Target: 2'-5' RNA ligase from Clostridiaceae.

Target sequence: MRYYLVAVLDKDSNKELDRIQRPLHKKGKHYKKSPYISIPIDSVENPDLKLLEKTLRDLLKPFRYFHVNISGKYINLADERITGLPVSNFGYIKKIQRHLNDYMTLHGFKVGEERDEDQDFILSLSQDRIPKELENSNNLFNTPDNYRKFLVDRIELWKSMNAKKGSIVFSIPLKNPNIL

Starting minibinder sequence: MLEELIEIFKDRRNMVLFMAKEVAKAKGDPEKQEQLKAAYAALKDGGDTSEESARRVLAIINQ

In silico complex, binder last:
Amino acid sequence: MRYYLVAVLDKDSNKELDRIQRPLHKKGKHYKKSPYISIPIDSVENPDLKLLEKTLRDLLKPFRYFHVNISGKYINLADERITGLPVSNFGYIKKIQRHLNDYMTLHGFKVGEERDEDQDFILSLSQDRIPKELENSNNLFNTPDNYRKFLVDRIELWKSMNAKKGSIVFSIPLKNPNIL
Amino acid sequence: MLEELIEIFKDRRNMVLFMAKEVAKAKGDPEKQEQLKAAYAALKDGGDTSEESARRVLAIINQ
């Protein structure tokens, strides 16, 4: 069974993103419940979940909340199961991904390999395709550079990228950032 | 053997895969497993050369 390791945004960032996520889940006159937002960073096959959680809590102790820059244009990835926004400044999240991948491998976990240097990071908003009326939405943040910073405050393990109540296996908070 | 290991340790991914195999071989010897994990951390984050790290890892393997 495959589990997904994801970076998760803080509460205020999720509130701001509701305006952008909600239209992706419109069916006629109704809105479906939106899945939980995340940035997928890795996957793990058939792990011992207790051991994995303990290992990840230890590995994540030195990491703090961090910002990601998100581009304000919808994209759909090649597998067509993820619609979201590109992560445009991903140096820190790639450092975390590499750190976790290396040490999980060292501890004998079977981690993902398809997400190395060839895959960009995406803020996942939906498992649905982009609605036709939204395909040309290209300035979602209405800023001069069409970027917005959001705060990642925890790492989680999910059963599914269509995450709802009961999909979250465990959640590991990062340490509070210094206020700038 | 030392020279071969020095070459393996020049590439991050080859090093991780080699060290993971050695940790698995040391199943049942938790002290040796922790020494191998500490050696990996020292190589990744420290100023050790590939040769210094290869010598340290071989010493652990051969004990």

All structures and binding outcomes here are computed predictions, and none has been tested experimentally.

## Mutant 1: position 20

With p.Ala20Phe, predicted binding falls sharply. Ala20, in the binder's second helix, rests against target Thr105, whereas the mutant cannot be placed reliably on the target. A phenyl ring may be too bulky for a spot where a methyl group already reaches the surface. The starting design remains the current lead.

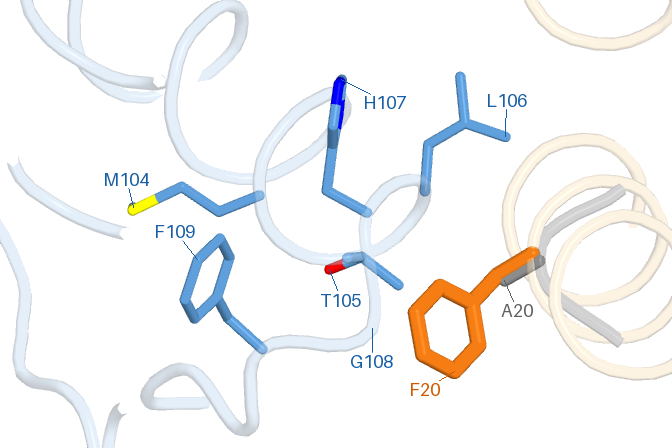
p.Ala20Phe overlaid on the earlier pose near target Thr105, Leu106 and His107, with the old side chain gray, the new one orange and target residues blue. Only one of the repeated predictions is pictured each time, with dashes for its possible hydrogen bonds; the discussion ignores those that don't recur across predictions.

## Mutant 2: positions 20 and 37

If p.Ala20Leu and p.Lys37Glu are made, the binder is predicted to bind much worse. Ala20 meets target Thr105, and Lys37, in the third helix, lies against target Leu106 and His107. The mutant has no dependable binding mode. Either crowding at 20 or charge reversal at 37 could be responsible, and neither replacement is kept.

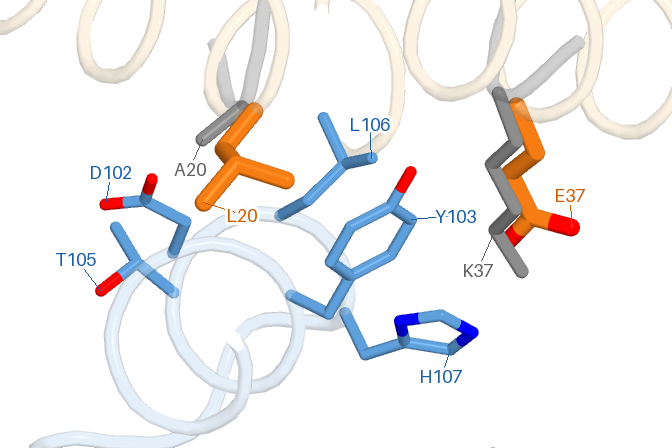
p.Ala20Leu and p.Lys37Glu overlaid on the earlier pose near target Thr105, Leu106 and His107.

## Mutant 3: position 16

In the p.Val16Arg mutant, the modelled hold on the target is far weaker. Binder Val16, in the second helix, sits against target Asp102 and Thr105. Arginine could in principle pair with the aspartate, but no convincing complex emerges, suggesting that compact shape matters more here than complementary charge.

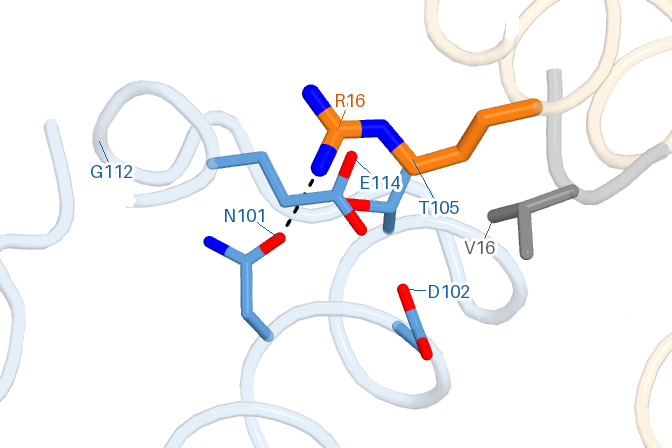
p.Val16Arg with target Asn101, Asp102, Thr105 and Glu114.

## Mutant 4: position 12

Given p.Arg12Ile, the mutant is expected to fall far short of the current lead in binding. Binder Arg12, also in the second helix, forms a salt bridge with target Asp102 despite lying near the like-charged target Arg98. Isoleucine cannot form that bridge, and the placement becomes uncertain. The attraction probably outweighs the neighbouring repulsion.

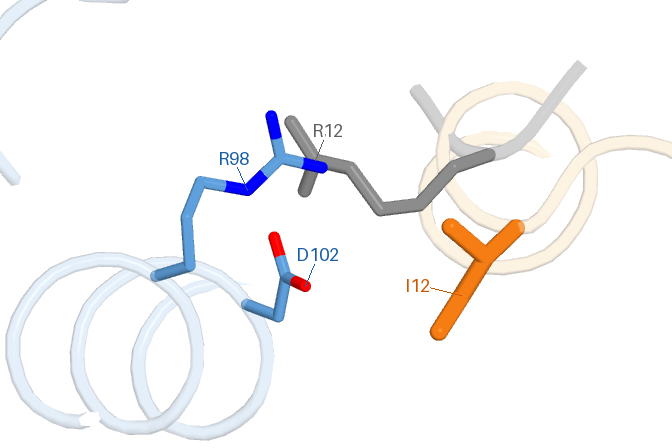
p.Arg12Ile with target Arg98 and Asp102.

## Mutant 5: position 16

Predicted binding with p.Val16Ala drops steeply. Alanine lacks the branches that valine sets against target Asp102 and Thr105, and the model no longer settles on an arrangement. Since both a longer and a shorter side chain fare badly, this site appears to need a close fit.

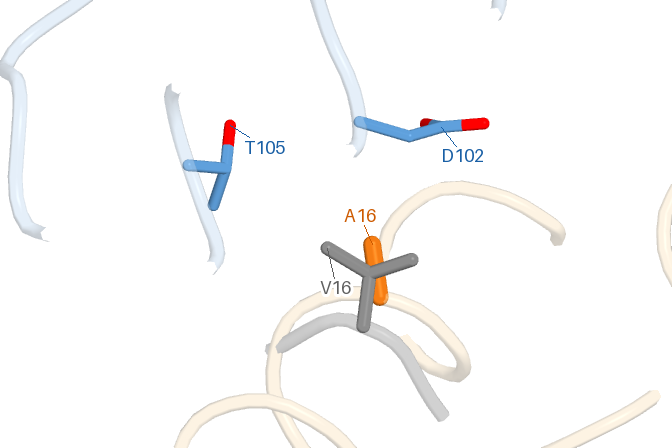
p.Val16Ala with target Asp102 and Thr105.

## Mutant 6: position 37

If p.Lys37Phe is made, the binder is predicted to bind better. Phenylalanine retains lysine's contacts with target Leu106 and His107, and binder Val16 now also reaches Leu106. A broad, nonpolar ring plausibly covers the leucine and histidine better than a flexible, charged chain. This mutant becomes the current lead.

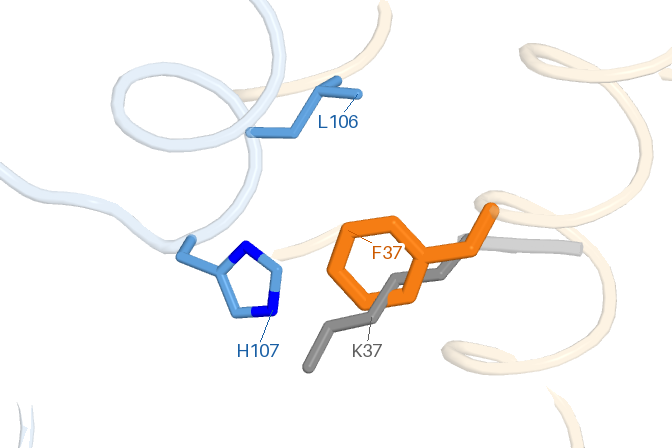
p.Lys37Phe with target Leu106 and His107.

## Mutant 7: position 40

In the p.Tyr40Leu mutant, the computed hold on the target is weaker. Tyr40, in the binder's third helix, hydrogen-bonds to target Asp102 and lies against Asp102, Tyr103 and Leu106. Leucine keeps the Tyr103 and Leu106 contacts but loses Asp102. A new backbone hydrogen bond from binder Ala41 to target Tyr103 apparently does not compensate, so Tyr40 stays.

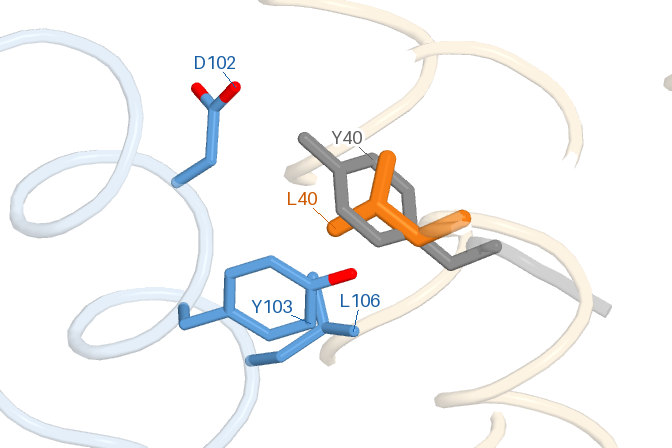
p.Tyr40Leu with target Asp102, Tyr103 and Leu106.

## Mutant 8: position 16

Given p.Val16Gln, binding is expected to fall well below that of the current lead. Val16 now touches target Asp102, Thr105 and Leu106, while the glutamine mutant finds no reliable position. Its longer, polar side chain presumably suits this snug, partly nonpolar site poorly.

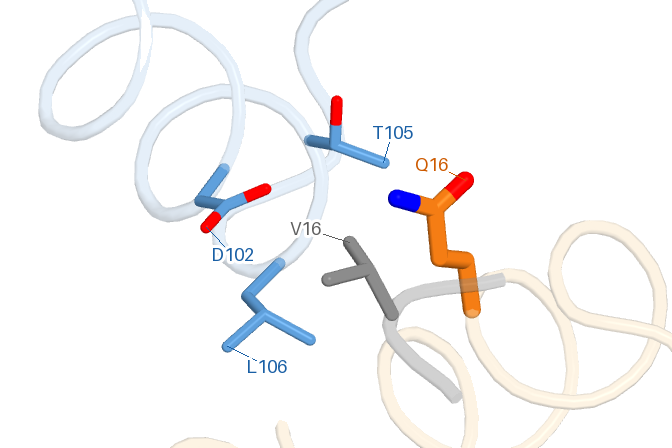
p.Val16Gln with target Asp102, Thr105 and Leu106.

## Mutant 9: positions 13 and 17

With p.Arg13Ala and p.Leu17Ile, predicted binding declines greatly. In the binder's second helix, Arg13 hydrogen-bonds to target Asn101 and Thr105, while Leu17 only grazes Thr105. The mutant's placement is unresolved. Losing arginine's polar group may matter, but so may introducing a β-branched residue into the helix; the effects cannot be separated.

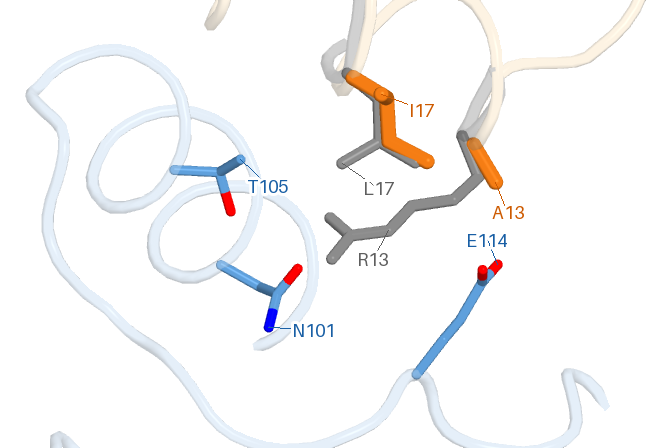
p.Arg13Ala and p.Leu17Ile overlaid on the earlier pose near target Asn101, Thr105 and Glu114.

## Mutant 10: positions 12 and 13

If p.Arg12Asn and p.Arg13Phe are made, the binder is expected to bind far worse. Together they remove the side chains that form a salt bridge with target Asp102 and hydrogen bonds with target Asn101 and Thr105, and no trustworthy complex results. This is consistent with a need for positive charge here, although neither replacement is isolated.

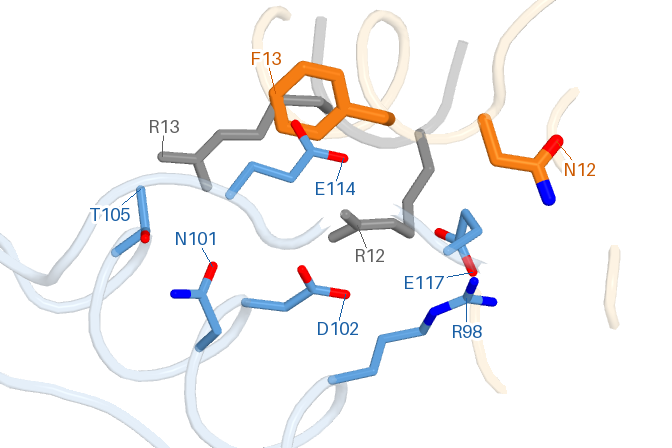
p.Arg12Asn and p.Arg13Phe overlaid on the earlier pose near target Arg98, Asn101, Asp102 and Thr105.

## Mutant 11: positions 40 and 41

In the mutant carrying p.Tyr40His and p.Ala41Gly, the predicted hold is weaker. Histidine preserves tyrosine's contacts with target Asp102, Tyr103 and Leu106 and adds a hydrogen bond to Tyr103. Binder residue 41 only brushes Tyr103, before and after. The contacts do not explain the decline; the smaller, more polar ring or glycine's low helix propensity could contribute.

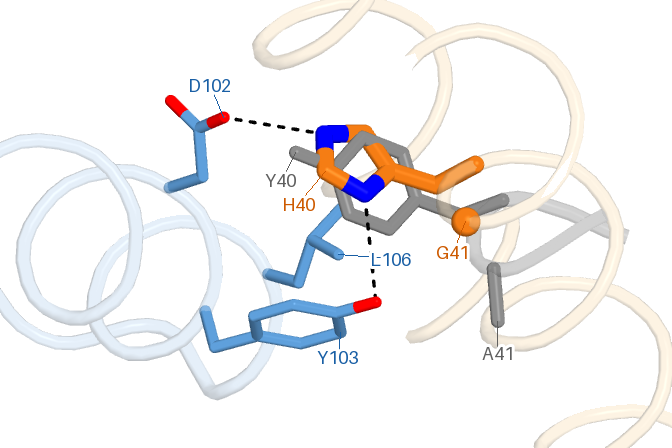
p.Tyr40His and p.Ala41Gly with target Asp102, Tyr103 and Leu106.

## Mutant 12: positions 20 and 40

Given p.Ala20Met and p.Tyr40Leu, the mutant is expected to trail the current lead by a wide margin. Ala20 rests on target Thr105 and Leu106, and Tyr40 spans Asp102, Tyr103 and Leu106, but the mutant's binding mode is indeterminate. Leu40 alone gave a milder setback, suggesting that methionine adds a penalty.

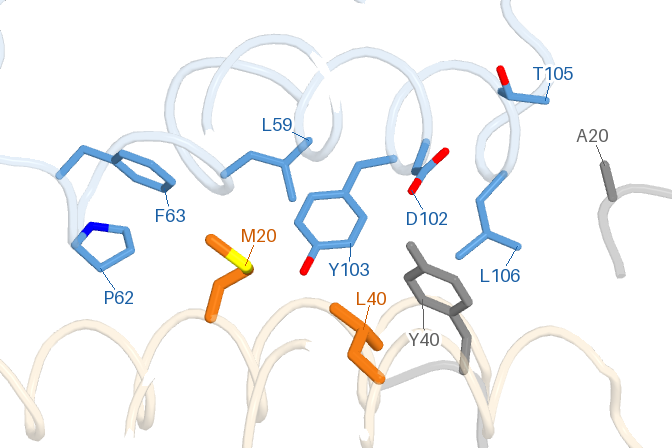
p.Ala20Met and p.Tyr40Leu with target Asp102, Tyr103, Thr105 and Leu106.

## Mutant 13: position 40

Predicted binding with p.Tyr40Asn goes down sharply. Asparagine can donate hydrogen bonds, but offers little of the surface that tyrosine lays against target Tyr103 and Leu106, and the mutant cannot be docked with confidence. Leucine's better showing suggests that nonpolar bulk counts for more here than polarity.

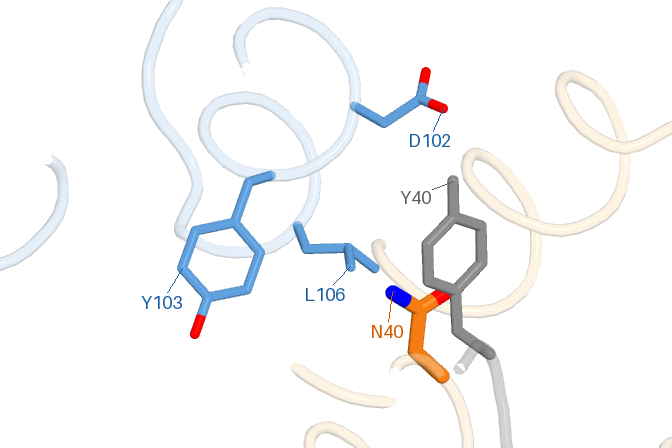
p.Tyr40Asn with target Asp102, Tyr103 and Leu106.

## Mutant 14: position 37

If p.Phe37Arg is made, the binder is predicted to bind worse. Arginine still meets target His107 but gives up phenylalanine's contact with Leu106. As with the original lysine, a flexible, charged side chain seems less suited to this patch than a hydrophobic ring, and Phe37 is retained.

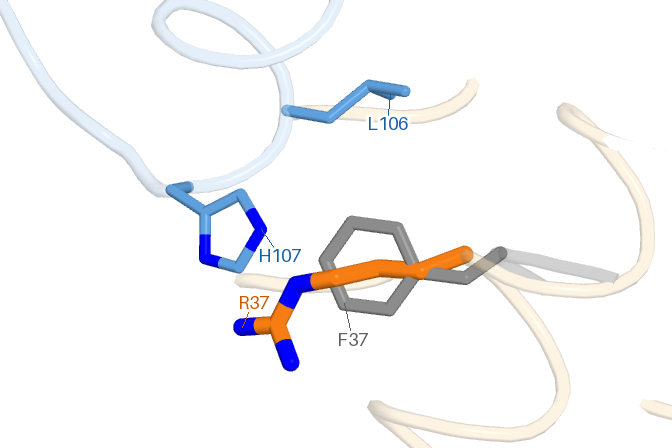
p.Phe37Arg with target Leu106 and His107.

## Mutant 15: positions 19 and 40

In the mutant carrying p.Met19Phe and p.Tyr40Phe, the modelled hold is stronger. Met19, in the binder's second helix, only skims target Leu106, whereas Phe19 lies firmly against it. Phe40 still touches target Asp102, Tyr103 and Leu106, without the hydrogen bond to Asp102. Binder Lys44 gains contact with Tyr103, while Arg13 loses its hydrogen bonds to Asn101 and Thr105, and Val16 loses Leu106.

Better nonpolar coverage may outweigh these losses, though neither replacement can be credited alone. Both pass into the current lead.

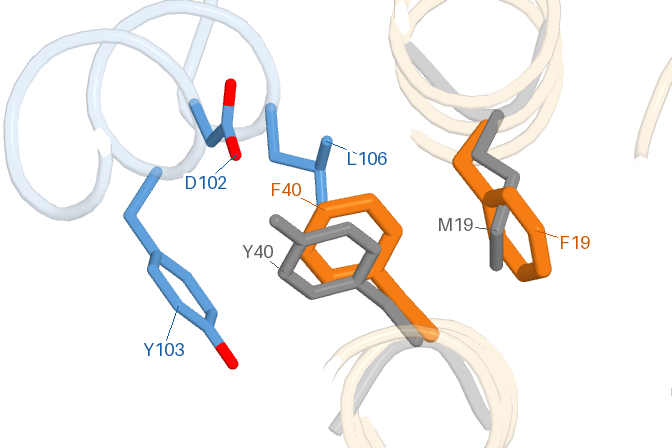
p.Met19Phe and p.Tyr40Phe with target Asp102, Tyr103 and Leu106.

## Mutant 16: position 20

Given p.Ala20Met, binding is expected to fall far short of the current lead. Methionine keeps alanine's contact with target Thr105 and adds Leu106, and binder Asp45 gains a hydrogen bond to target Tyr103. However, binder Phe37 loses contact with Tyr103, and Phe40 with Asp102. The larger side chain may shift the binder out of its best fit, so Ala20 stays.

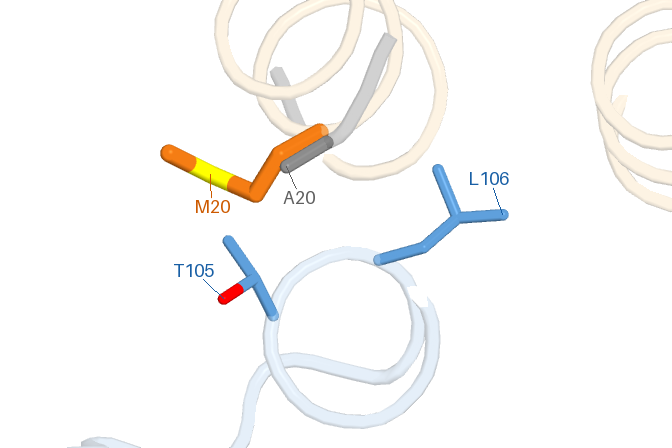
p.Ala20Met with target Thr105 and Leu106.

## Mutant 17: position 44

With p.Lys44Tyr, predicted binding rises greatly. Lys44, in the binder's third helix, forms a salt bridge with target Asp102 and touches Tyr103. Tyrosine instead hydrogen-bonds to Asp102 and lies against both residues, plausibly satisfying the carboxylate while adding aromatic surface.

Elsewhere, binder Arg13 gains a salt bridge with Asp102, Ala20 reaches Leu106, and Asp45 hydrogen-bonds to Tyr103. Contacts are lost between Phe19 and Leu106, Phe37 and Tyr103, and Phe40 and Asp102. The last two changes and the Asp45 bond also appear in mutant 16, so they are unlikely to explain the gain by themselves. Tyr44 is carried forward.

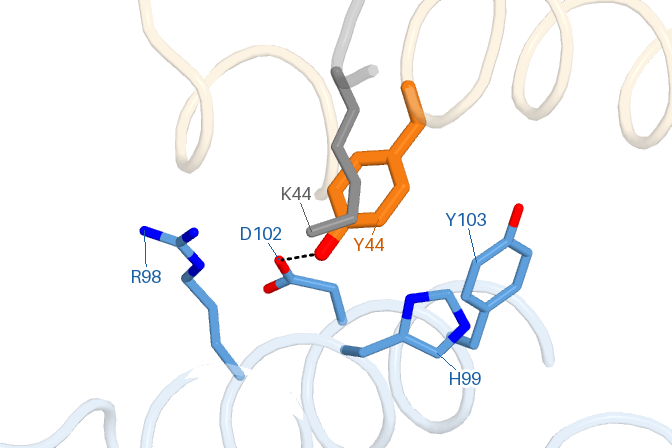
p.Lys44Tyr with target Arg98, His99, Asp102 and Tyr103.

## Overall design and target preferences

The best design is mutant 17, which carries p.Met19Phe, p.Lys37Phe, p.Tyr40Phe and p.Lys44Tyr. Its interface is modelled with confidence, and it is predicted to bind far better than the starting design.

Final sequence: MLEELIEIFKDRRNMVLFFAKEVAKAKGDPEKQEQLFAAFAALYDGGDTSEESARRVLAIINQ

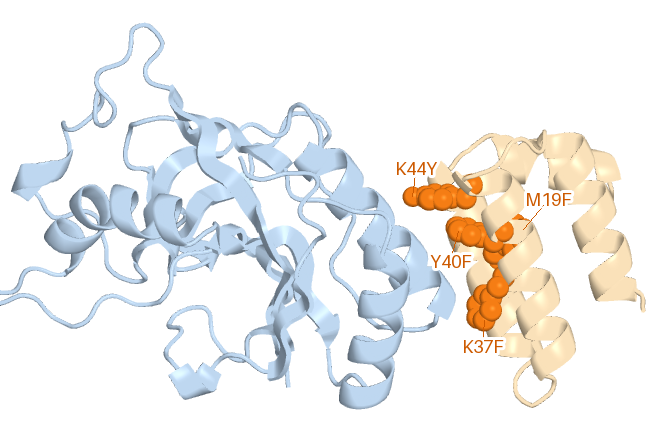
The final complex, with the target pale blue, the binder pale orange and side chains differing from the start as orange spheres.

The predictions favor a binder that surrounds target Asp102 with polar partners and covers Tyr103, Leu106 and His107 with rings. Binder Arg12 and Arg13 supply salt bridges to Asp102, with Arg12 also pairing with target Glu114. Tyr44 combines a hydrogen bond to Asp102 with contact on Tyr103, which binder Asp45 also engages. Phe37 covers Leu106 and His107, and Phe40 covers Tyr103 and Leu106; a large ring seems to matter more at 40 than a hydroxyl. The value of Phe19 is uncertain, as its Leu106 contact does not persist.

Beside target Thr105, the predictions favor compact, nonpolar side chains: valine at binder position 16 and alanine at 20. They disfavor enlarging Ala20, shrinking or lengthening Val16, removing the charge at 12, placing lysine or arginine at 37, and using smaller side chains at 40.